# Minibinder design against a bacterial DUF1064 domain-containing protein

Target sequence: MNGKIYDSKFEAQVAADLEVEKKLGQIKDYDTQYRIEGWVYDENGNKAFPYRHKVDFRIHNLDGSFTLREAKGVETDDYNWRRKILENVWLPAHPDYTYEVVFQKRNKRSFKTSRQ

Starting binder: SSVLEFLEAIIKWLKRMAEKNNGKYSKAYEKLAKLLKEKGDKISSEDGEEILDEVIKIIKEAKKQ

This is the structural model for those sequences.
Amino acid sequence: MNGKIYDSKFEAQVAADLEVEKKLGQIKDYDTQYRIEGWVYDENGNKAFPYRHKVDFRIHNLDGSFTLREAKGVETDDYNWRRKILENVWLPAHPDYTYEVVFQKRNKRSFKTSRQ
Amino acid sequence: SSVLEFLEAIIKWLKRMAEKNNGKYSKAYEKLAKLLKEKGDKISSEDGEEILDEVIKIIKEAKKQ
């Protein structure tokens, strides 16, 4: 399985798909368990509060951009507020990054930005 | 819970900003302080998301300046 350790069977399956994409030349590479940390800063430039978000994958796209991908089996409270920080604070500061969530089908809820 | 720990970090910041007579932070501080006092470790994710939405709105408005 590429020699990496994954938190869930679903996460491992998503990683297997990424390995195929890499071998087919559709992506350059990917990182696992990519850590995003930092501080939200207030209007005075002072530290307001910290944030931390471990993203399942960071995909290195052929054009040099990055895609952050989460492999979620179920939606959880921790995920929802971490996503708000990522989307509203971190992503606007990193325009070469996009964000995508892949849901396992058993709860039948998913975001629209999934690959075929 | 990790939601409670996160909100406790936010209230420390809101208190500091409200103490400088900054009215836009005082309402958010009072709302979060009341929420923590009334619910403590029973805070739901919906409660936390509501507060976070207000905080994000404040931060985004500050960046427009």

All structures and outcomes described here are computed, and none has been measured in the laboratory.

## Binder position 6

Round 1 tests F6W, which is predicted to diminish binding. In the starting design, Phe6 of helix 1 nestles among target Phe49, Trp81 and Ile85. With tryptophan the binder docks differently, and the new ring lies against target Val20 and Lys23, suggesting that the original site does not readily accept it in this sequence. The starting design remains the incumbent.

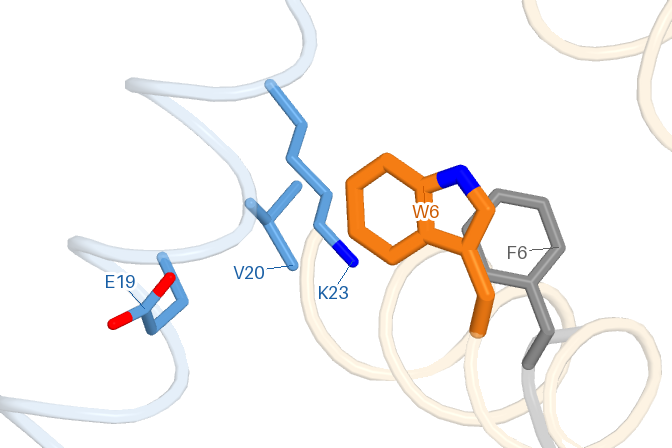
F6W near target Glu19, Val20 and Lys23, with the old binder overlaid on the new pose (old side chain gray, new orange, target blue). Here and below, any dashes link polar atoms that lie close in one sampled model; the discussion ignores those that don't recur across predictions.

## The polar rim

Round 2 makes E49Y+K60E+A62Q, and the modelled interaction gets much weaker. In the incumbent, binder Glu49 hydrogen-bonds to target Asn80 beside Lys84, binder Lys60 bonds to target Asn88, and binder Ala62 touches target Glu43. The variant has no reliable placement. Losing two polar links may matter, but the changes cannot be separated.

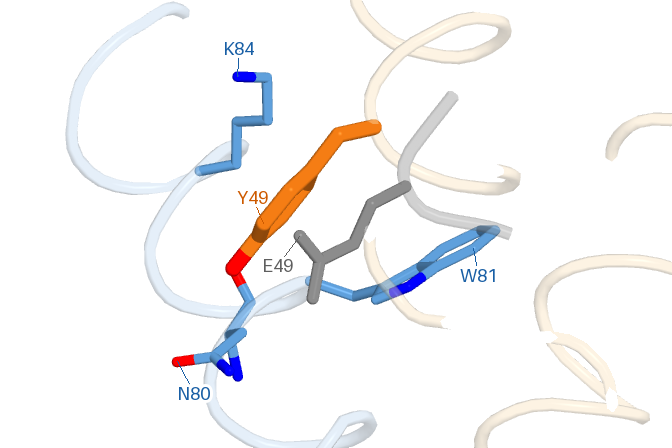
E49Y beside target Asn80, Trp81 and Lys84.

In round 3, K24L+Y25F+E49Q is predicted to destabilize the complex severely. Binder Lys24 and Tyr25 hold target Glu43 through a salt bridge and a hydrogen bond, which leucine and phenylalanine cannot form. Glutamine also removes a negative charge near target Lys84. The docking becomes uncertain, and the incumbent stays.

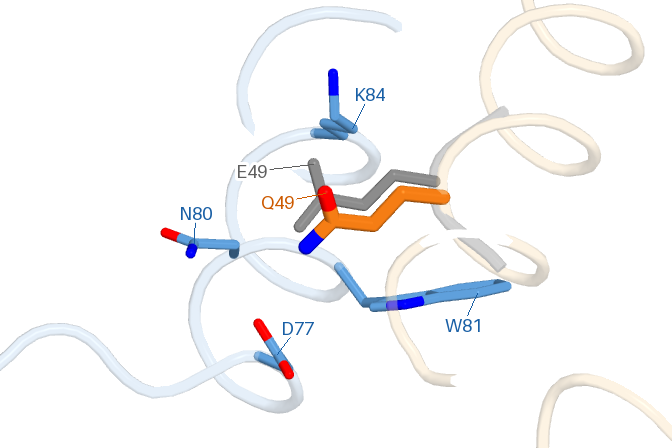
E49Q with target Asp77, Asn80, Trp81 and Lys84.

## Around target Trp81

Round 4 introduces A9S+L52I+I56V, which is predicted to boost binding. Binder Ile52 keeps the leucine's contacts with target Trp81, Lys84 and Ile85, while the smaller Val56 leaves Lys84 but still meets Asn88. Binder Ser9, like alanine, only grazes target Phe49 and Pro50.

Elsewhere, binder Glu49 gains a salt bridge to target Lys84, Phe6 reaches target Arg82, and Arg16 bonds to the backbone of target Ala48. Links to target Asp42 and the salt bridge to Glu43 are lost. The helices may seat better, though no single change can take the credit. This variant becomes the incumbent.

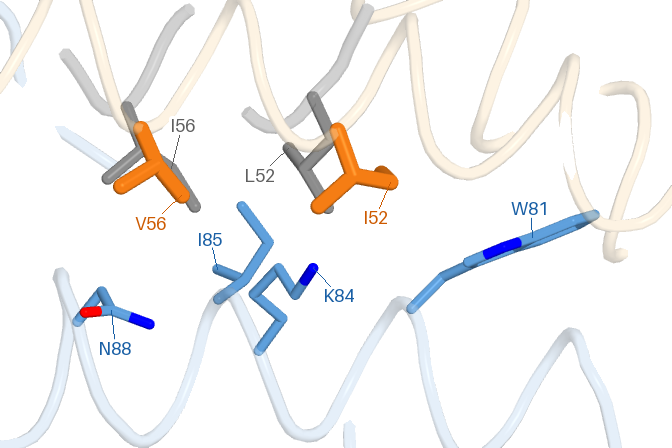
L52I and I56V facing target Trp81, Lys84, Ile85 and Asn88.

I43L, in round 5, leaves predicted binding essentially unchanged. Both isomers merely brush target Trp81 from a binder loop, so their branching probably matters little. The change is not kept.

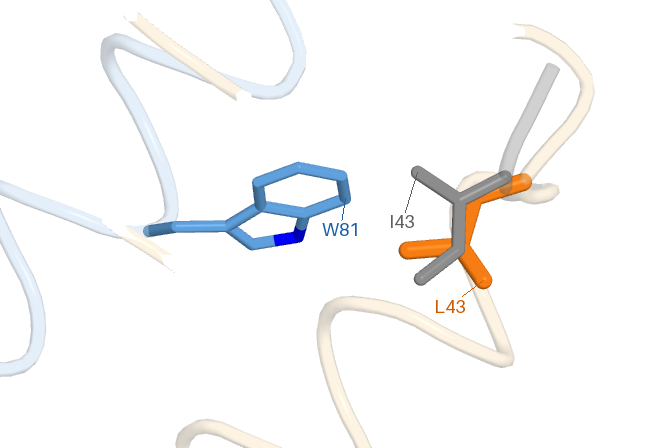
I43L next to target Trp81.

With G48N+E49Y+K60E in round 6, the modelled interaction gets far weaker. The binder gives up the charge that pairs Glu49 with target Lys84, reverses the charge facing target Asn88, and adds a side chain near target Trp81. No trustworthy arrangement emerges. E49Y+K60E also appears in round 2, which casts suspicion on that pair.

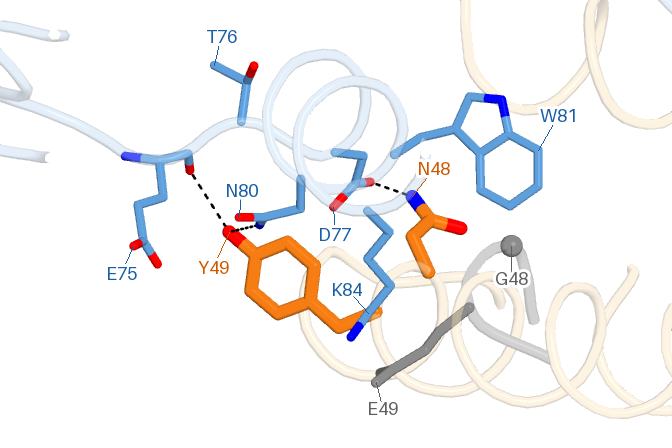
E49Y and G48N near target Asp77, Asn80, Trp81 and Lys84.

Round 7 returns to F6W, which is now predicted to stabilize the complex. In the incumbent, binder Phe6 touches target Phe49, Tyr51 and Arg82. Trp6 contacts Pro50, Tyr51, Trp81, Arg82 and Ile85, and hydrogen-bonds to the Pro50 backbone, something a phenyl ring cannot do. Binder Ile59 gains contact with target Phe49, while Leu7 slips away from target Trp81.

Only the round 4 changes distinguish this test from round 1, so they apparently let the larger ring settle here. Trp6 is carried forward.

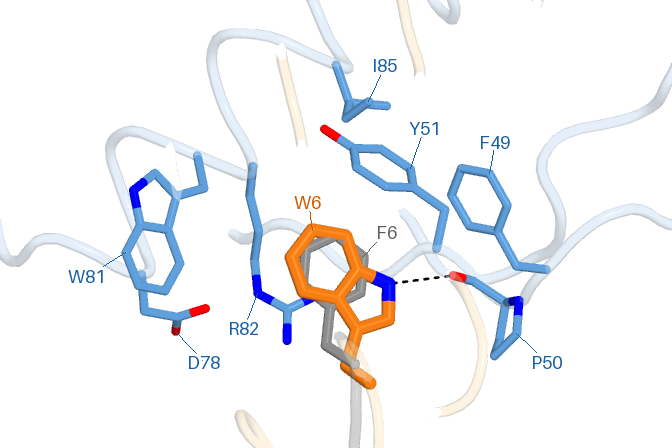
F6W among target Phe49, Pro50, Tyr51, Trp81, Arg82 and Ile85.

## The hydrophobic center and its edges

Round 8 combines I10E+I52V+V56M and is predicted to diminish binding sharply. Binder Ile10 covers target Phe49, an unwelcoming surface for a carboxylate. Valine shortens the side chain facing target Trp81 and Ile85, and methionine lengthens the one facing Asn88. Any of these could explain why the binder finds no settled position.

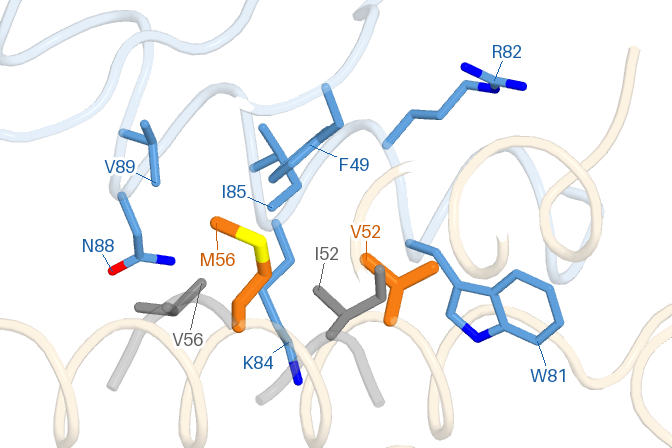
V56M and I52V, overlaid on the earlier pose, near target Trp81, Lys84, Ile85 and Asn88.

A large loss of binding is also predicted for R16I+I52T+D53L in round 9. Binder Arg16 bonds to the backbone of target Ala48, and binder Asp53 pairs with target Lys84. Hydrophobic replacements can do neither, while threonine brings a hydroxyl against target Trp81 and Ile85. The resulting geometry is too uncertain to interpret.

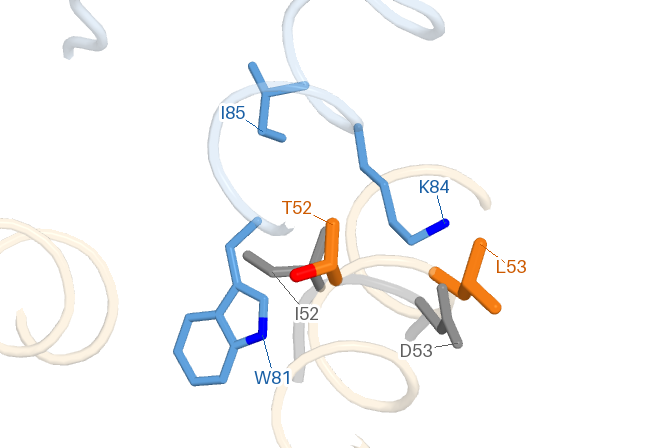
I52T and D53L opposite target Trp81, Lys84 and Ile85.

In round 10, L7A+R16K+G48E is predicted to destabilize the complex greatly, and no dependable pose results. Lysine keeps the charge of binder Arg16 but may not reach the backbone of target Ala48. Binder Leu7 and Gly48 only skim target Trp81, so their contacts explain little.

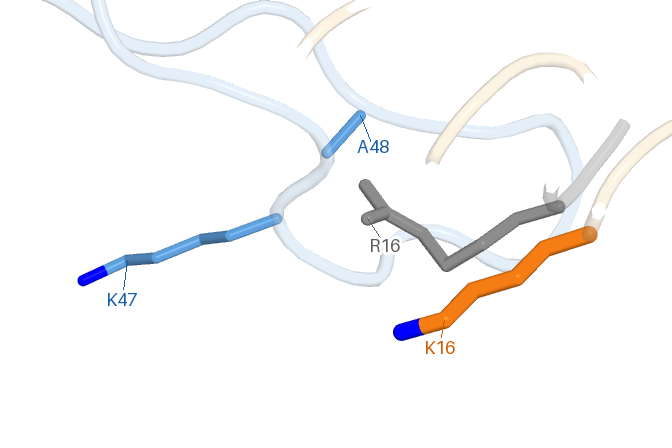
R16K beside target Lys47 and Ala48.

Round 11 tries R16F+G48L+K63E, and the modelled interaction again gets much weaker. The binder shifts: Phe16 has no stable partner, Leu48 meets target Met1, and Glu63 meets target Thr113. Binder Val3, Trp6 and Ser9 lose contact with target Asp78, Arg82 and Pro50, respectively. The new contacts evidently do not compensate.

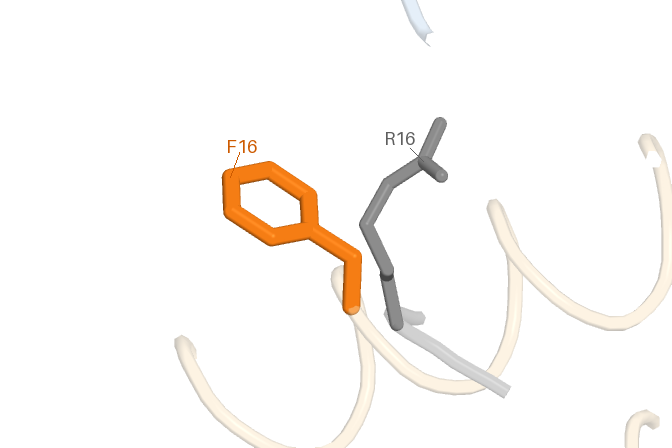
R16F, with the old binder overlaid on the new pose and no target residue close enough to draw.

L7M+I10H+K60R, in round 12, is predicted to diminish binding substantially. Histidine makes binder position 10 more polar against target Phe49, and arginine may disturb the hydrogen bond from position 60 to target Asn88. Without a credible docking these remain guesses, and the round 7 design is still the incumbent.

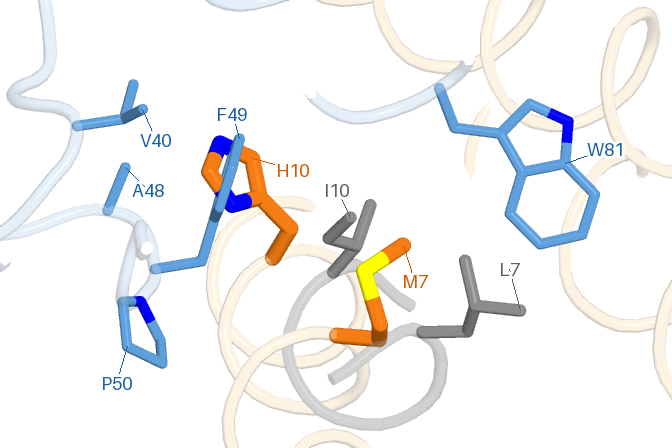
L7M and I10H, overlaid on the earlier pose, near target Phe49, Pro50 and Trp81.

## Along target Asp77, Trp81 and Lys84

Round 13 makes S9A+S45L+D53G, which is predicted to destabilize the complex markedly. Binder Ala9 preserves the contact with target Pro50. Leu45 still touches target Asp77, but the serine's hydrogen bond to it is gone, as is a backbone bond to Trp81. Gly53 loses the salt bridge to target Lys84 and may loosen helix 3. These polar losses are the likeliest cause.

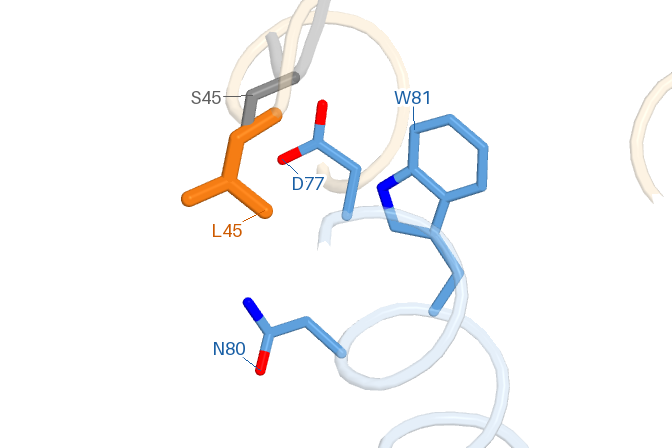
S45L with target Asp77, Asn80 and Trp81.

The modelled interaction gets far weaker with W6Y+G48W+K60N in round 14. Tyrosine lacks the indole that links binder Trp6 to the backbone of target Pro50. Tryptophan at binder position 48 may crowd target Trp81, and the short Asn60 may miss target Asn88. The binder cannot be placed with confidence.

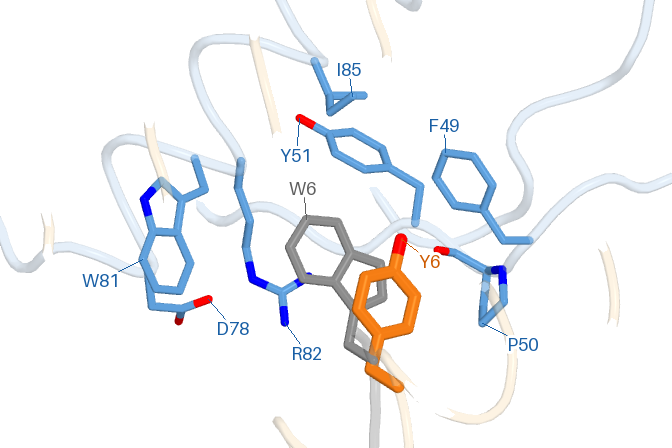
W6Y, overlaid on the earlier pose, among target Pro50, Tyr51, Trp81, Arg82 and Ile85.

Round 15 tests L7K+S44R+S45A, with a steep predicted drop in binding. Alanine removes the hydroxyl that binder Ser45 offers target Asp77, and the other changes add positive charges near target Trp81. The docking is unresolved, although losing the hydroxyl echoes round 13.

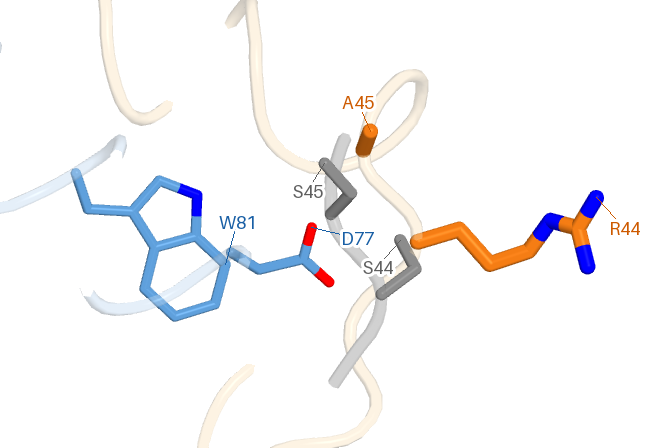
S45A and S44R, overlaid on the earlier pose, near target Asp77 and Trp81.

## Helix 3 and the target's Val40, Phe49 and Asn88

Round 16 introduces D47E+I59F+K63R, which is predicted to boost binding. Binder Ile59 touches target Phe49 and Val89, whereas the broader Phe59 spans Val40, Tyr41, Asp42 and Val89. Binder Lys63 only grazes target Tyr41 and Glu43, but Arg63 bonds to the Asn88 backbone and rests against Pro92. Binder position 47 has no steady contact either way.

Binder Arg16 also gains a bond to the backbone of target Lys47 and Val55 reaches target Ile85, while Lys60 loses its bond to target Asn88. Phe59 and Arg63 plausibly drive the gain, though neither is tested alone. All three changes enter the incumbent.

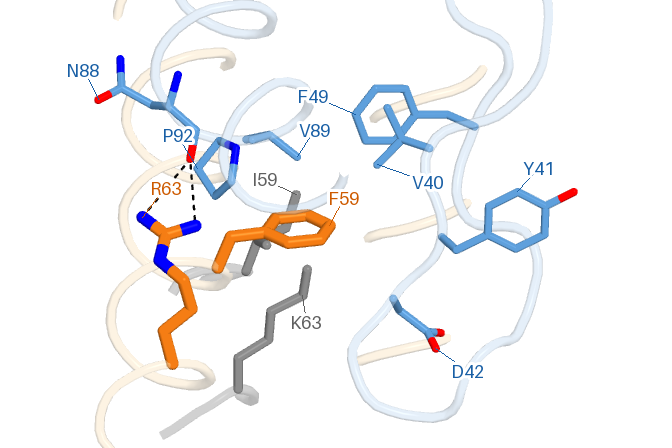
I59F and K63R with target Val40, Tyr41, Asp42, Asn88, Val89 and Pro92.

In round 17, L7A+E49Y+V55D is predicted to destabilize the complex heavily. Aspartate puts a charge where binder Val55 meets target Phe49 and Ile85, and tyrosine forfeits a salt bridge to target Lys84. No convincing pose is found, so the incumbent stands.

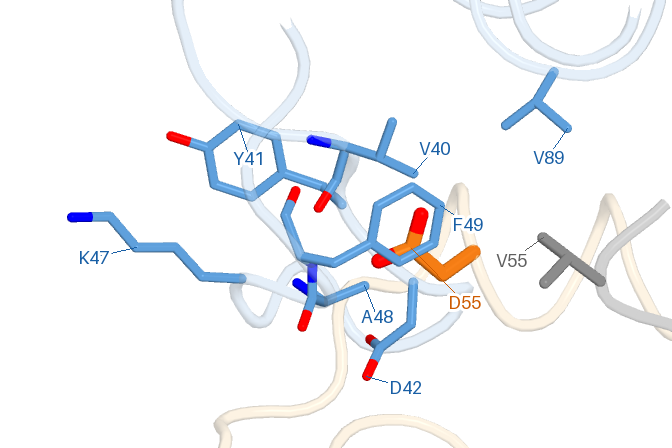
V55D, overlaid on the earlier pose, near target Val40, Phe49 and Val89.

## The resulting complex

The best design is that of round 16, carrying F6W+A9S+D47E+L52I+I56V+I59F+K63R. Its interface is modelled with confidence, and it is predicted to bind far better than the start.

Final binder: SSVLEWLESIIKWLKRMAEKNNGKYSKAYEKLAKLLKEKGDKISSEEGEEIIDEVVKIFKEARKQ

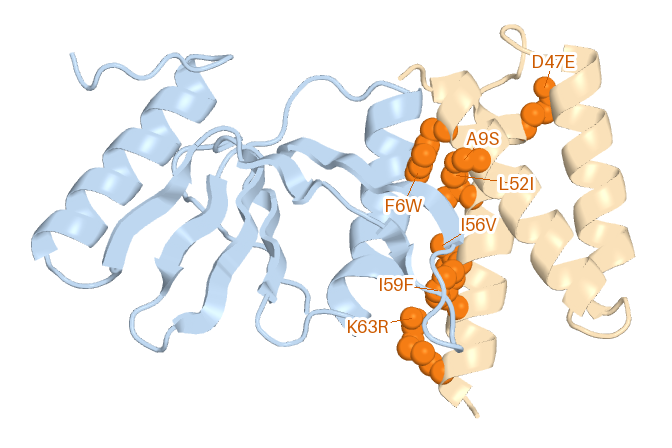
The whole final complex, with the target pale blue, the binder pale orange and side chains that differ from the start as orange spheres.

## What the target asks of a binder

The predictions favor a hydrophobic center over target Phe49, Trp81 and Ile85, supplied by binder Ile10, Trp13, Ile52 and Val55. Tryptophan at position 6 adds a bond to the target Pro50 backbone, but is favored only with A9S+L52I+I56V in place. An aromatic ring at 59 extends coverage to target Val40 and Tyr41.

Around this center, they favor arginines at binder positions 16 and 63 for bonding to the target backbone, a hydroxyl at 45 for target Asp77, and acids at 49 and 53 for target Lys84.

The changes to avoid appear to be polar or charged groups in the center, removal of these polar partners, and side chains added at binder Gly48. Those cautions come from combined changes, so they apply less certainly to any one position.